Designing a nanobody against Dictyostelium discoideum 5'-deoxynucleotidase HDDC2

Target sequence: MSNYLEFFKICGKLKTLKRTGWVNHGVELPESVSDHMYRMAMMGMCLDKKELIGEDGKEIDKMKIIKMALVHDLGESLVGDFTPHDKITKEEKYQLEKNAIIEITNTLSGEVGKEIFDLWQEYEDCKTNEALLVKDFDKFEMILQAYEYEKQPHQLENKIKLQSFFDSTRGKFHHPLFKSLALQLESDRK

Starting nanobody (both chains are numbered sequentially): EVQLVESGGGLVQPGGSLRLSCAASGFDFDEALMSWVRQAPGKGLEWVATINAGGYIKDYVDSVKGRFTISRDNAKKSLYLQMNSLRAEDTAVYYCAKFKVIRGLVSSRGQGTLVTVSS

Predicted structure:
Amino acid sequence: MSNYLEFFKICGKLKTLKRTGWVNHGVELPESVSDHMYRMAMMGMCLDKKELIGEDGKEIDKMKIIKMALVHDLGESLVGDFTPHDKITKEEKYQLEKNAIIEITNTLSGEVGKEIFDLWQEYEDCKTNEALLVKDFDKFEMILQAYEYEKQPHQLENKIKLQSFFDSTRGKFHHPLFKSLALQLESDRK
Amino acid sequence: EVQLVESGGGLVQPGGSLRLSCAASGFDFDEALMSWVRQAPGKGLEWVATINAGGYIKDYVDSVKGRFTISRDNAKKSLYLQMNSLRAEDTAVYYCAKFKVIRGLVSSRGQGTLVTVSS
């Protein structure tokens, strides 16, 4: 039997969880994890049908990419968004997040819980056209947010430097639209 | 109070099989995440497998995937671990555990059952 109240409270934790990358670079009033996930879901929502075709010619499921964006960081409600001072391996991080998703979906019915878990797992496995596209949402949302922070007057006064976010994603976009958008964004920076 | 009693351990040859059981009482087993963890001689605790309350999500450490199967019977308040194709490195005390991520993974466990894999 689903415990809806418990699940909604878990989702609410993401509203106050600040994105660690911004905190560590001294960004004031940084976005929450839920803010990040929301904009990713809107990236899925707005795509025309022509953008929803994978390299193999198969149609990308629009509702799936929206759902995937909304659940991909859900585990951070329990384990937090890891900091540079947390010296954990990729494998340790993956397992902690997986255990968190298993715990969160335990509050829901089998069908709903399994769907959320499977979407999270598909995103982490990063093999389907949908997962590859949502990975692009994640990377692009991050550099778009970095770009916007660099333009804020009080961040300029604090002399924040966010170049590393752009460096870490350069050349790593898969979908042609997001390759083009990333180039445009970097050009607009200067 | 939480009580977990493991059984089914023993001496087995490499390639053999064992089925571990865990009888649970003192908590709402039907809603609990349950795990098996193990401790090899002179080593720390190693997580082996987890199963959710409904039994439809199962996860395993890579070293046992395809060889071990976790299961549960909520009517009997019991947790199981079917261990096939056993190897010497599987030798350990196996513990049934109530699992919760926020509290550092394992909140309660039993006394354990010894599995020895030796030719």

Every structure and every verdict on binding here comes from computation, not measurement.

1. Q: What does Val101→Leu + Ser107→Glu do in the binder's CDR3? Val101 rests against target Asn99, Ala100 and Glu103, while Ser107 has no lasting contact. A: The mutant is predicted to improve binding and becomes the incumbent, the base for further swaps. Leu101 trades target Ala100 for target Ile102, and the binder's own Ile102 gains target Asn99, Ala100 and a backbone hydrogen bond to Glu103. Better loop packing may outweigh losses such as binder Lys100's salt bridge, though neither swap is tested alone.

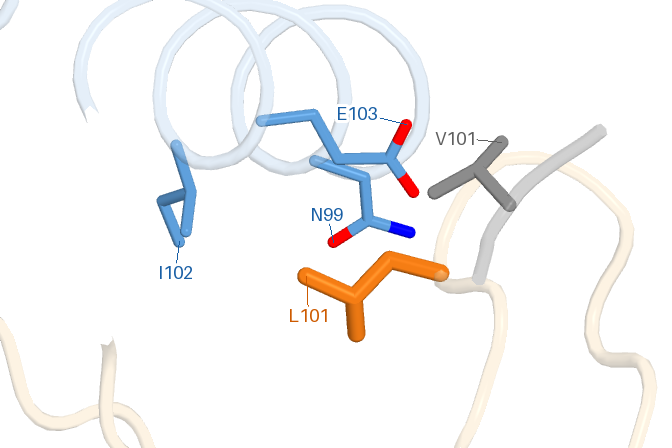
Val101→Leu near target Asn99, Ile102 and Glu103, with the old binder overlaid on the new pose, the old side chain gray, the new orange and target residues blue. Only one of the repeated predictions is pictured each time, with dashes for its possible hydrogen bonds; the text counts only contacts that most of the models share.

2. Q: How does Tyr56→Phe + Leu101→Val fare? In CDR2, Tyr56 lies against target Gly110, Gly113 and Lys114; Leu101 meets target Asn99, Ile102 and Glu103. A: The pair is predicted to impair binding. Phe56 loses target Gly113, Val101 loses target Ile102, and binder Ile102 gives up its added packing. This reversal suggests that leucine's reach matters, although the missing tyrosine hydroxyl could contribute.

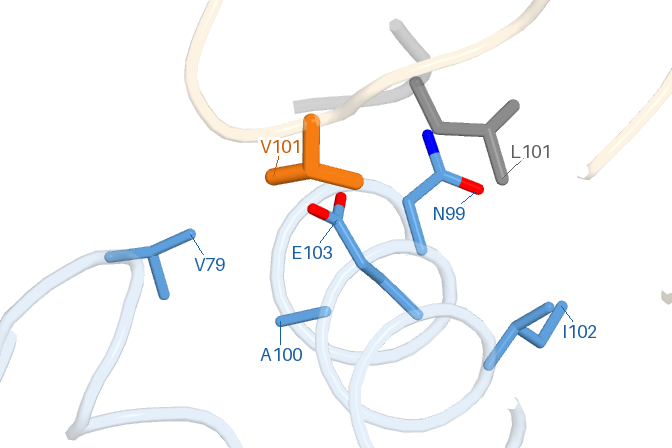
Leu101→Val beside target Val79, Asn99, Ala100, Ile102 and Glu103.

3. Q: What about Ile102→Val in the binder's CDR3, where isoleucine touches target Leu78, Asn99, Ala100 and Glu103? A: This swap is predicted to improve binding and is carried forward. Val102 keeps those partners and the backbone hydrogen bond to Glu103, and adds target Val79. The smaller branched side chain probably sits more comfortably against this nonpolar patch.

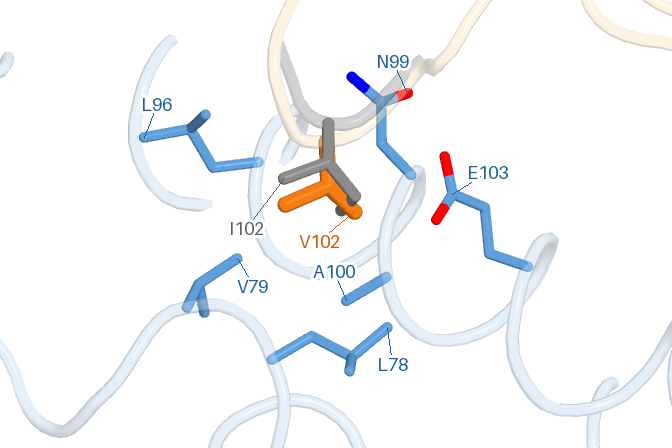
Binder Ile102→Val among target Leu78, Val79, Asn99, Ala100 and Glu103.

4. Q: What follows from Tyr56→Asn + Val102→Arg? Tyr56 covers target Gly110, Gly113 and Lys114, and Val102 occupies the patch around target Leu78 and Val79. A: These swaps are predicted to impair binding. Asn56 holds only target Gly110. Arg102 forms salt bridges with target Glu6 and Glu103 but approaches the positive Lys13, and binder Leu101 loses packing. The new charge pairs apparently cannot repay the lost fit.

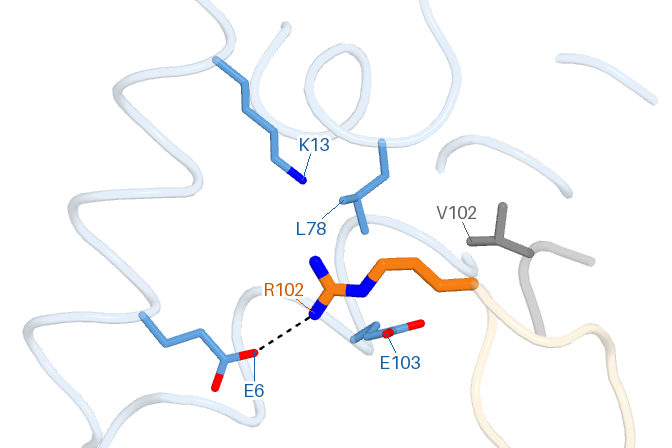
Val102→Arg near target Glu6, Lys13, Leu78 and Glu103, with the old binder overlaid on the new pose.

5. Q: How does Lys58→Thr compare, at a CDR2 position with no lasting target contact? A: Predicted binding is essentially unchanged, so the incumbent stays. Thr58 finds no partner either, which probably explains the tolerance, even though binder Tyr56 slips off target Gly113 and Lys114.

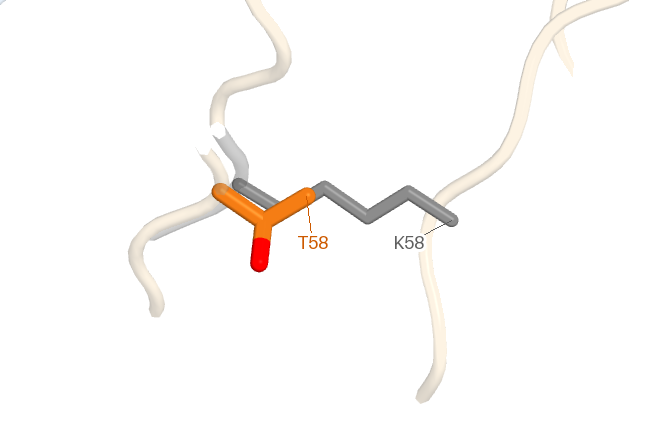
Lys58→Thr, with no target residue close enough to draw.

6. Q: What does Tyr56→Ser + Leu101→Val do? Tyr56 spans target Gly110, Gly113 and Lys114; Leu101 lies along target Asn99, Ile102 and Glu103. A: Shortening both is predicted to impair binding. Ser56 reaches only target Gly110, Val101 exchanges target Ile102 for Leu78 and Ala100, and binder Val102 loses its backbone hydrogen bond. A poorer fit in either loop could be responsible.

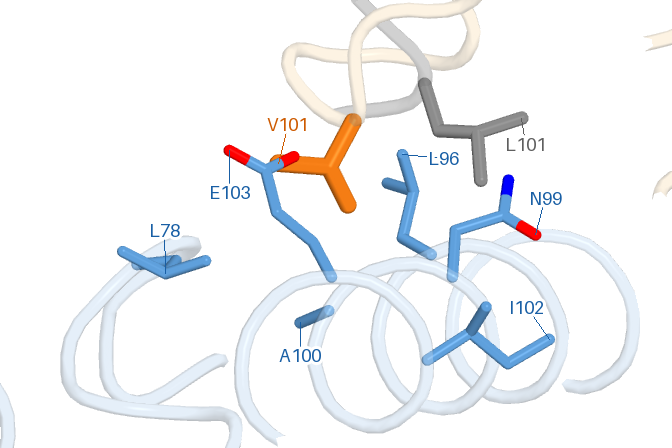
Leu101→Val among target Leu78, Asn99, Ala100, Ile102 and Glu103.

7. Q: Binder Ile57 contacts target Ile102 and Phe117; what happens with Ile57→Leu? A: The swap is predicted to impair binding. Leu57 keeps target Phe117 but trades Ile102 for Lys114, and binder Asp59 loses its hydrogen bond to target Gln95. Since leucine and isoleucine are isomers, the site seems to care where the side chain branches.

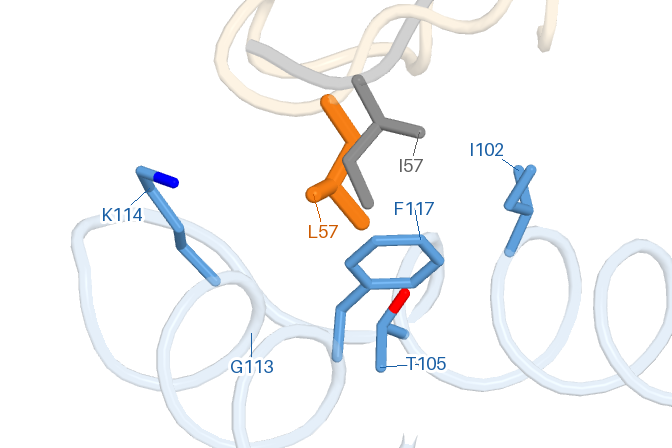
Ile57→Leu beside target Ile102, Thr105, Gly113, Lys114 and Phe117.

8. Q: How does Tyr56→Met + Asp59→Gln fare? Tyr56 touches target Gly110, Gly113 and Lys114, while Asp59 hydrogen-bonds to target Gln95 and forms a salt bridge with Lys98. A: Together they are predicted to impair binding. Met56 lies against target Gly110, Glu111 and Lys114. Gln59 hydrogen-bonds to target Lys98 and touches Ile102 but leaves Gln95. Losing the charge pair is a plausible cost, inseparable here from losing the ring.

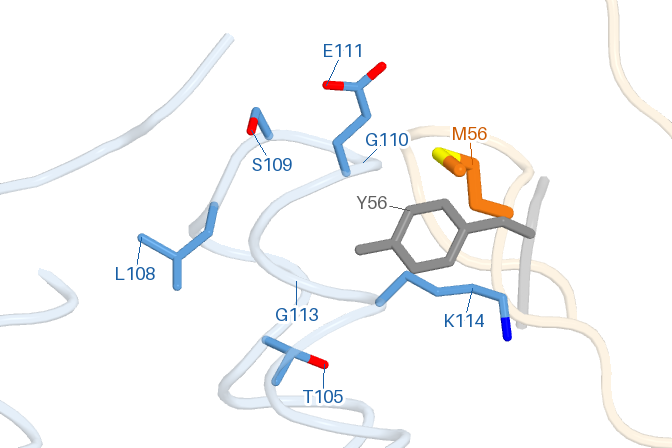
Tyr56→Met near target Gly110, Glu111, Gly113 and Lys114.

9. Q: What about Leu33→Tyr in CDR1, where leucine sits against target Ile102, Glu103 and Asn106? A: This mutant is predicted to impair binding severely. No reliable bound arrangement emerges, so there are no new contacts to read. The ring may simply be too bulky for the space.

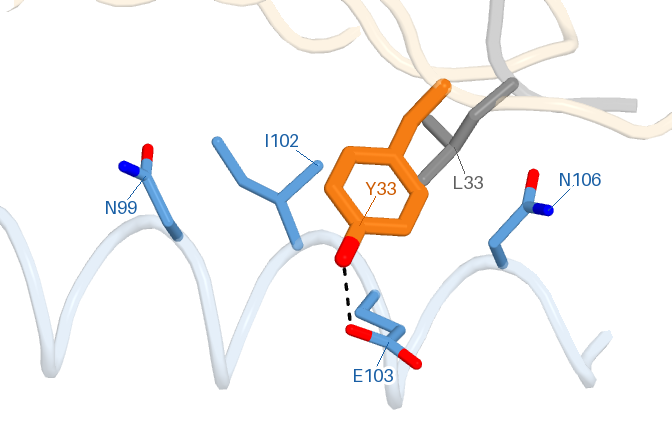
Leu33→Tyr beside target Asn99, Ile102, Glu103 and Asn106.

10. Q: The backbone of binder Ala53 hydrogen-bonds to target Asn106; what does Ala53→Glu do? A: It is predicted to impair binding. Glu53 keeps that bond and adds one to the backbone of target Gly110, but binder Ile57 loses target Ile102 and binder Tyr56 loses target Gly113. Accommodating a long, charged side chain probably disturbs the neighboring packing.

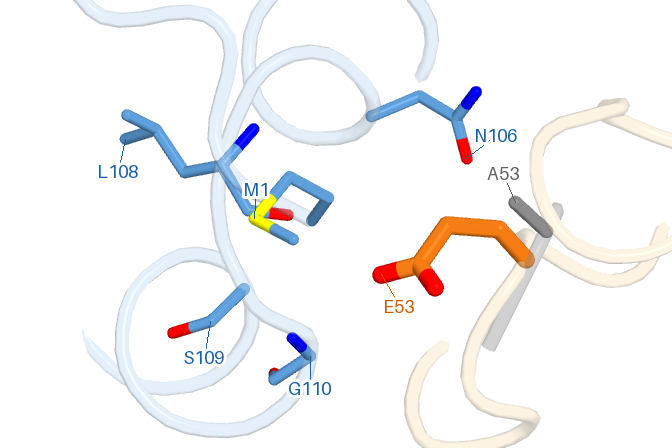
Ala53→Glu near target Met1, Asn106, Leu108, Ser109 and Gly110.

11. Q: What follows from Leu33→Asn, at the binder position facing target Ile102, Glu103 and Asn106? A: The swap is predicted to impair binding greatly. Asn33 hydrogen-bonds to target Glu103 and Asn106, but the nanobody shifts, breaking binder Glu31's backbone bond to Asn106 and loosening binder Tyr56. Polar contacts seem a poor substitute for leucine's nonpolar fit.

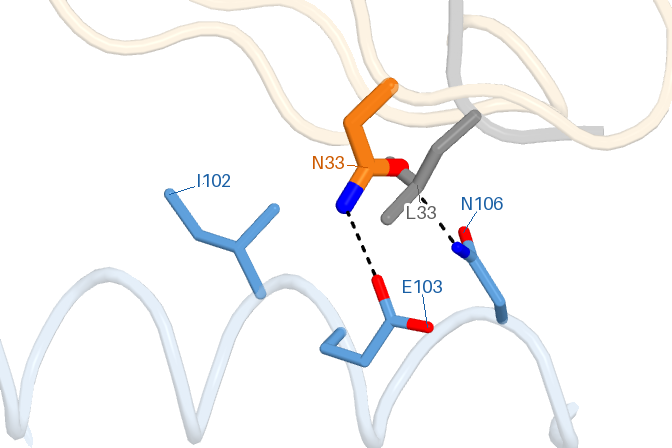
Leu33→Asn beside target Ile102, Glu103 and Asn106.

12. Q: How does Ala53→Ser + Leu101→Asn compare? Ala53 bonds through its backbone to target Asn106, and Leu101 engages target Asn99, Ile102 and Glu103. A: The combination is predicted to impair binding. Ser53 adds a hydrogen bond to target Asn106, but Asn101 only grazes target Glu103, and binder Val102 loses its backbone bond. A loosened CDR3 is the likelier cause, though neither swap is isolated.

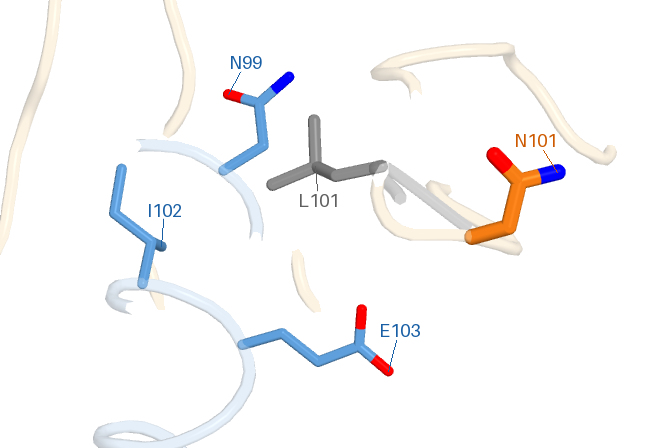
Leu101→Asn beside target Asn99, Ile102 and Glu103.

13. Q: What does Ala53→Thr + Leu101→Asn do? Again, Ala53 meets target Asn106, and Leu101 meets target Asn99, Ile102 and Glu103. A: This pair is predicted to impair binding sharply, and the nanobody cannot be placed with confidence. The mutant differs from the previous one only by threonine's extra methyl, which may crowd binder position 53 when CDR3 is already compromised.

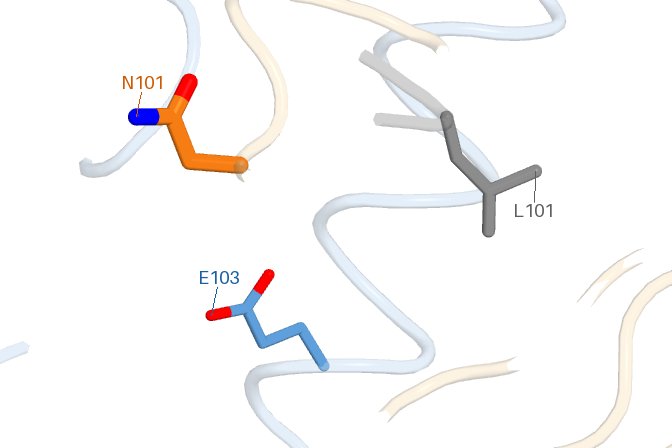
Leu101→Asn near target Glu103, with the old binder overlaid on the new pose.

14. Q: What about Leu33→Asn + Tyr56→His? Leu33 contacts target Ile102, Glu103 and Asn106; Tyr56 contacts target Gly110, Gly113 and Lys114. A: A large impairment of binding is predicted, with no dependable complex to inspect. Asn33 alone is already very costly, so little can be concluded about His56.

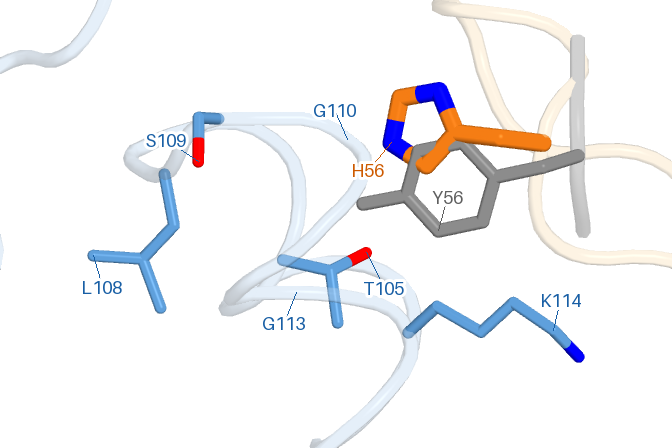
Tyr56→His near target Thr105, Gly110, Gly113 and Lys114.

15. Q: How does Ala32→Ser + Asn52→Thr fare? Both old residues, in CDR1 and CDR2 respectively, lightly brush target Asn106. A: The mutant is predicted to improve binding and becomes the incumbent. Ser32 stays peripheral, while Thr52 settles against target Asn106. Binder Tyr56 trades target Gly113 for Glu111, and binder Ile57 and Asp59 gain target Lys114 and Ile102, respectively. Threonine may seat CDR2 more snugly, although serine could share the credit.

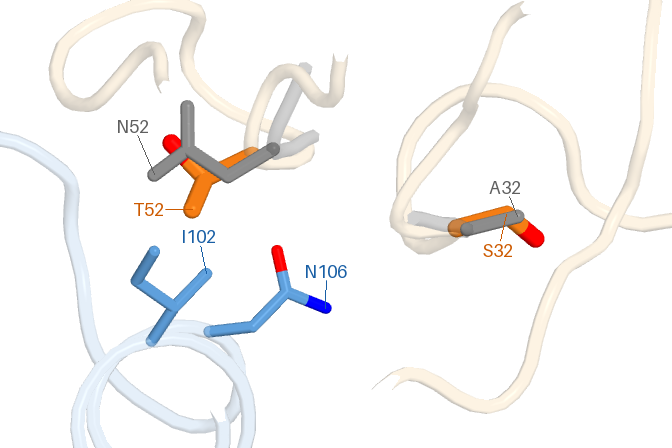
Asn52→Thr + Ala32→Ser beside target Ile102 and Asn106.

16. Q: What follows from Ile57→Asn + Asp59→Tyr? Ile57 lies against target Ile102, Lys114 and Phe117; Asp59 engages target Gln95, Lys98 and Ile102. A: These swaps are predicted to impair binding severely, leaving no trustworthy pose. Removing a hydrophobic anchor and a salt bridge together probably deprives CDR2 of its hold.

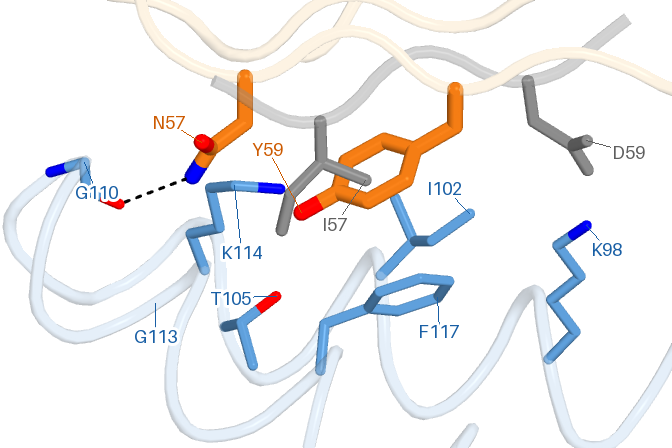
Ile57→Asn + Asp59→Tyr near target Lys98, Ile102, Lys114 and Phe117.

17. Q: Binder Lys100 now only skims target Glu103; what does Lys100→Glu do? A: It is predicted to leave binding about the same, and the incumbent stays. Glu100 is just as marginal, though binder Leu101 loses its backbone bond to target Asn99. Charge at this position seems to matter little.

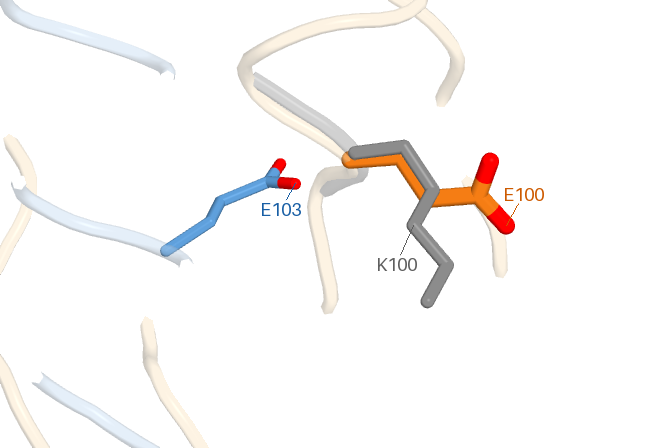
Lys100→Glu near target Glu103.

The best design carries Ala32→Ser + Asn52→Thr + Val101→Leu + Ile102→Val + Ser107→Glu. It is predicted to bind far better than the start, and its interface is modelled with moderate confidence.

Final sequence: EVQLVESGGGLVQPGGSLRLSCAASGFDFDESLMSWVRQAPGKGLEWVATITAGGYIKDYVDSVKGRFTISRDNAKKSLYLQMNSLRAEDTAVYYCAKFKLVRGLVESRGQGTLVTVSS

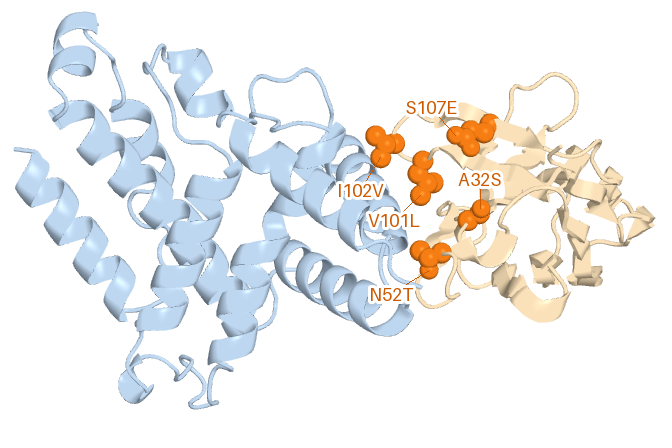
The final complex, with the target pale blue, the binder pale orange and side chains that differ from the start as orange spheres.

The predictions favor well-fitted aliphatic side chains on this helical surface of HDDC2: binder Leu33, Ile57 and Leu101 around target Ile102, and binder Val102 against target Leu78 and Val79. Backbone hydrogen bonds tie binder positions 101 and 102 to target Glu103, and binder positions 31 and 53 to target Asn106. They also favor Thr52 beside target Asn106, Tyr56 over target Gly110 and Lys114, and an acidic Asp59 facing target Lys98, although the evidence for these and for Leu101 comes only from paired swaps.

They disfavor an aromatic or polar residue at binder position 33, enlarging Ala53, altering Ile57's branching, shortening Leu101 or making it polar, and replacing Val102 with arginine. Binder positions 58 and 100 tolerate the swaps tried. In these models, extra hydrogen bonds and salt bridges do not make up for lost packing.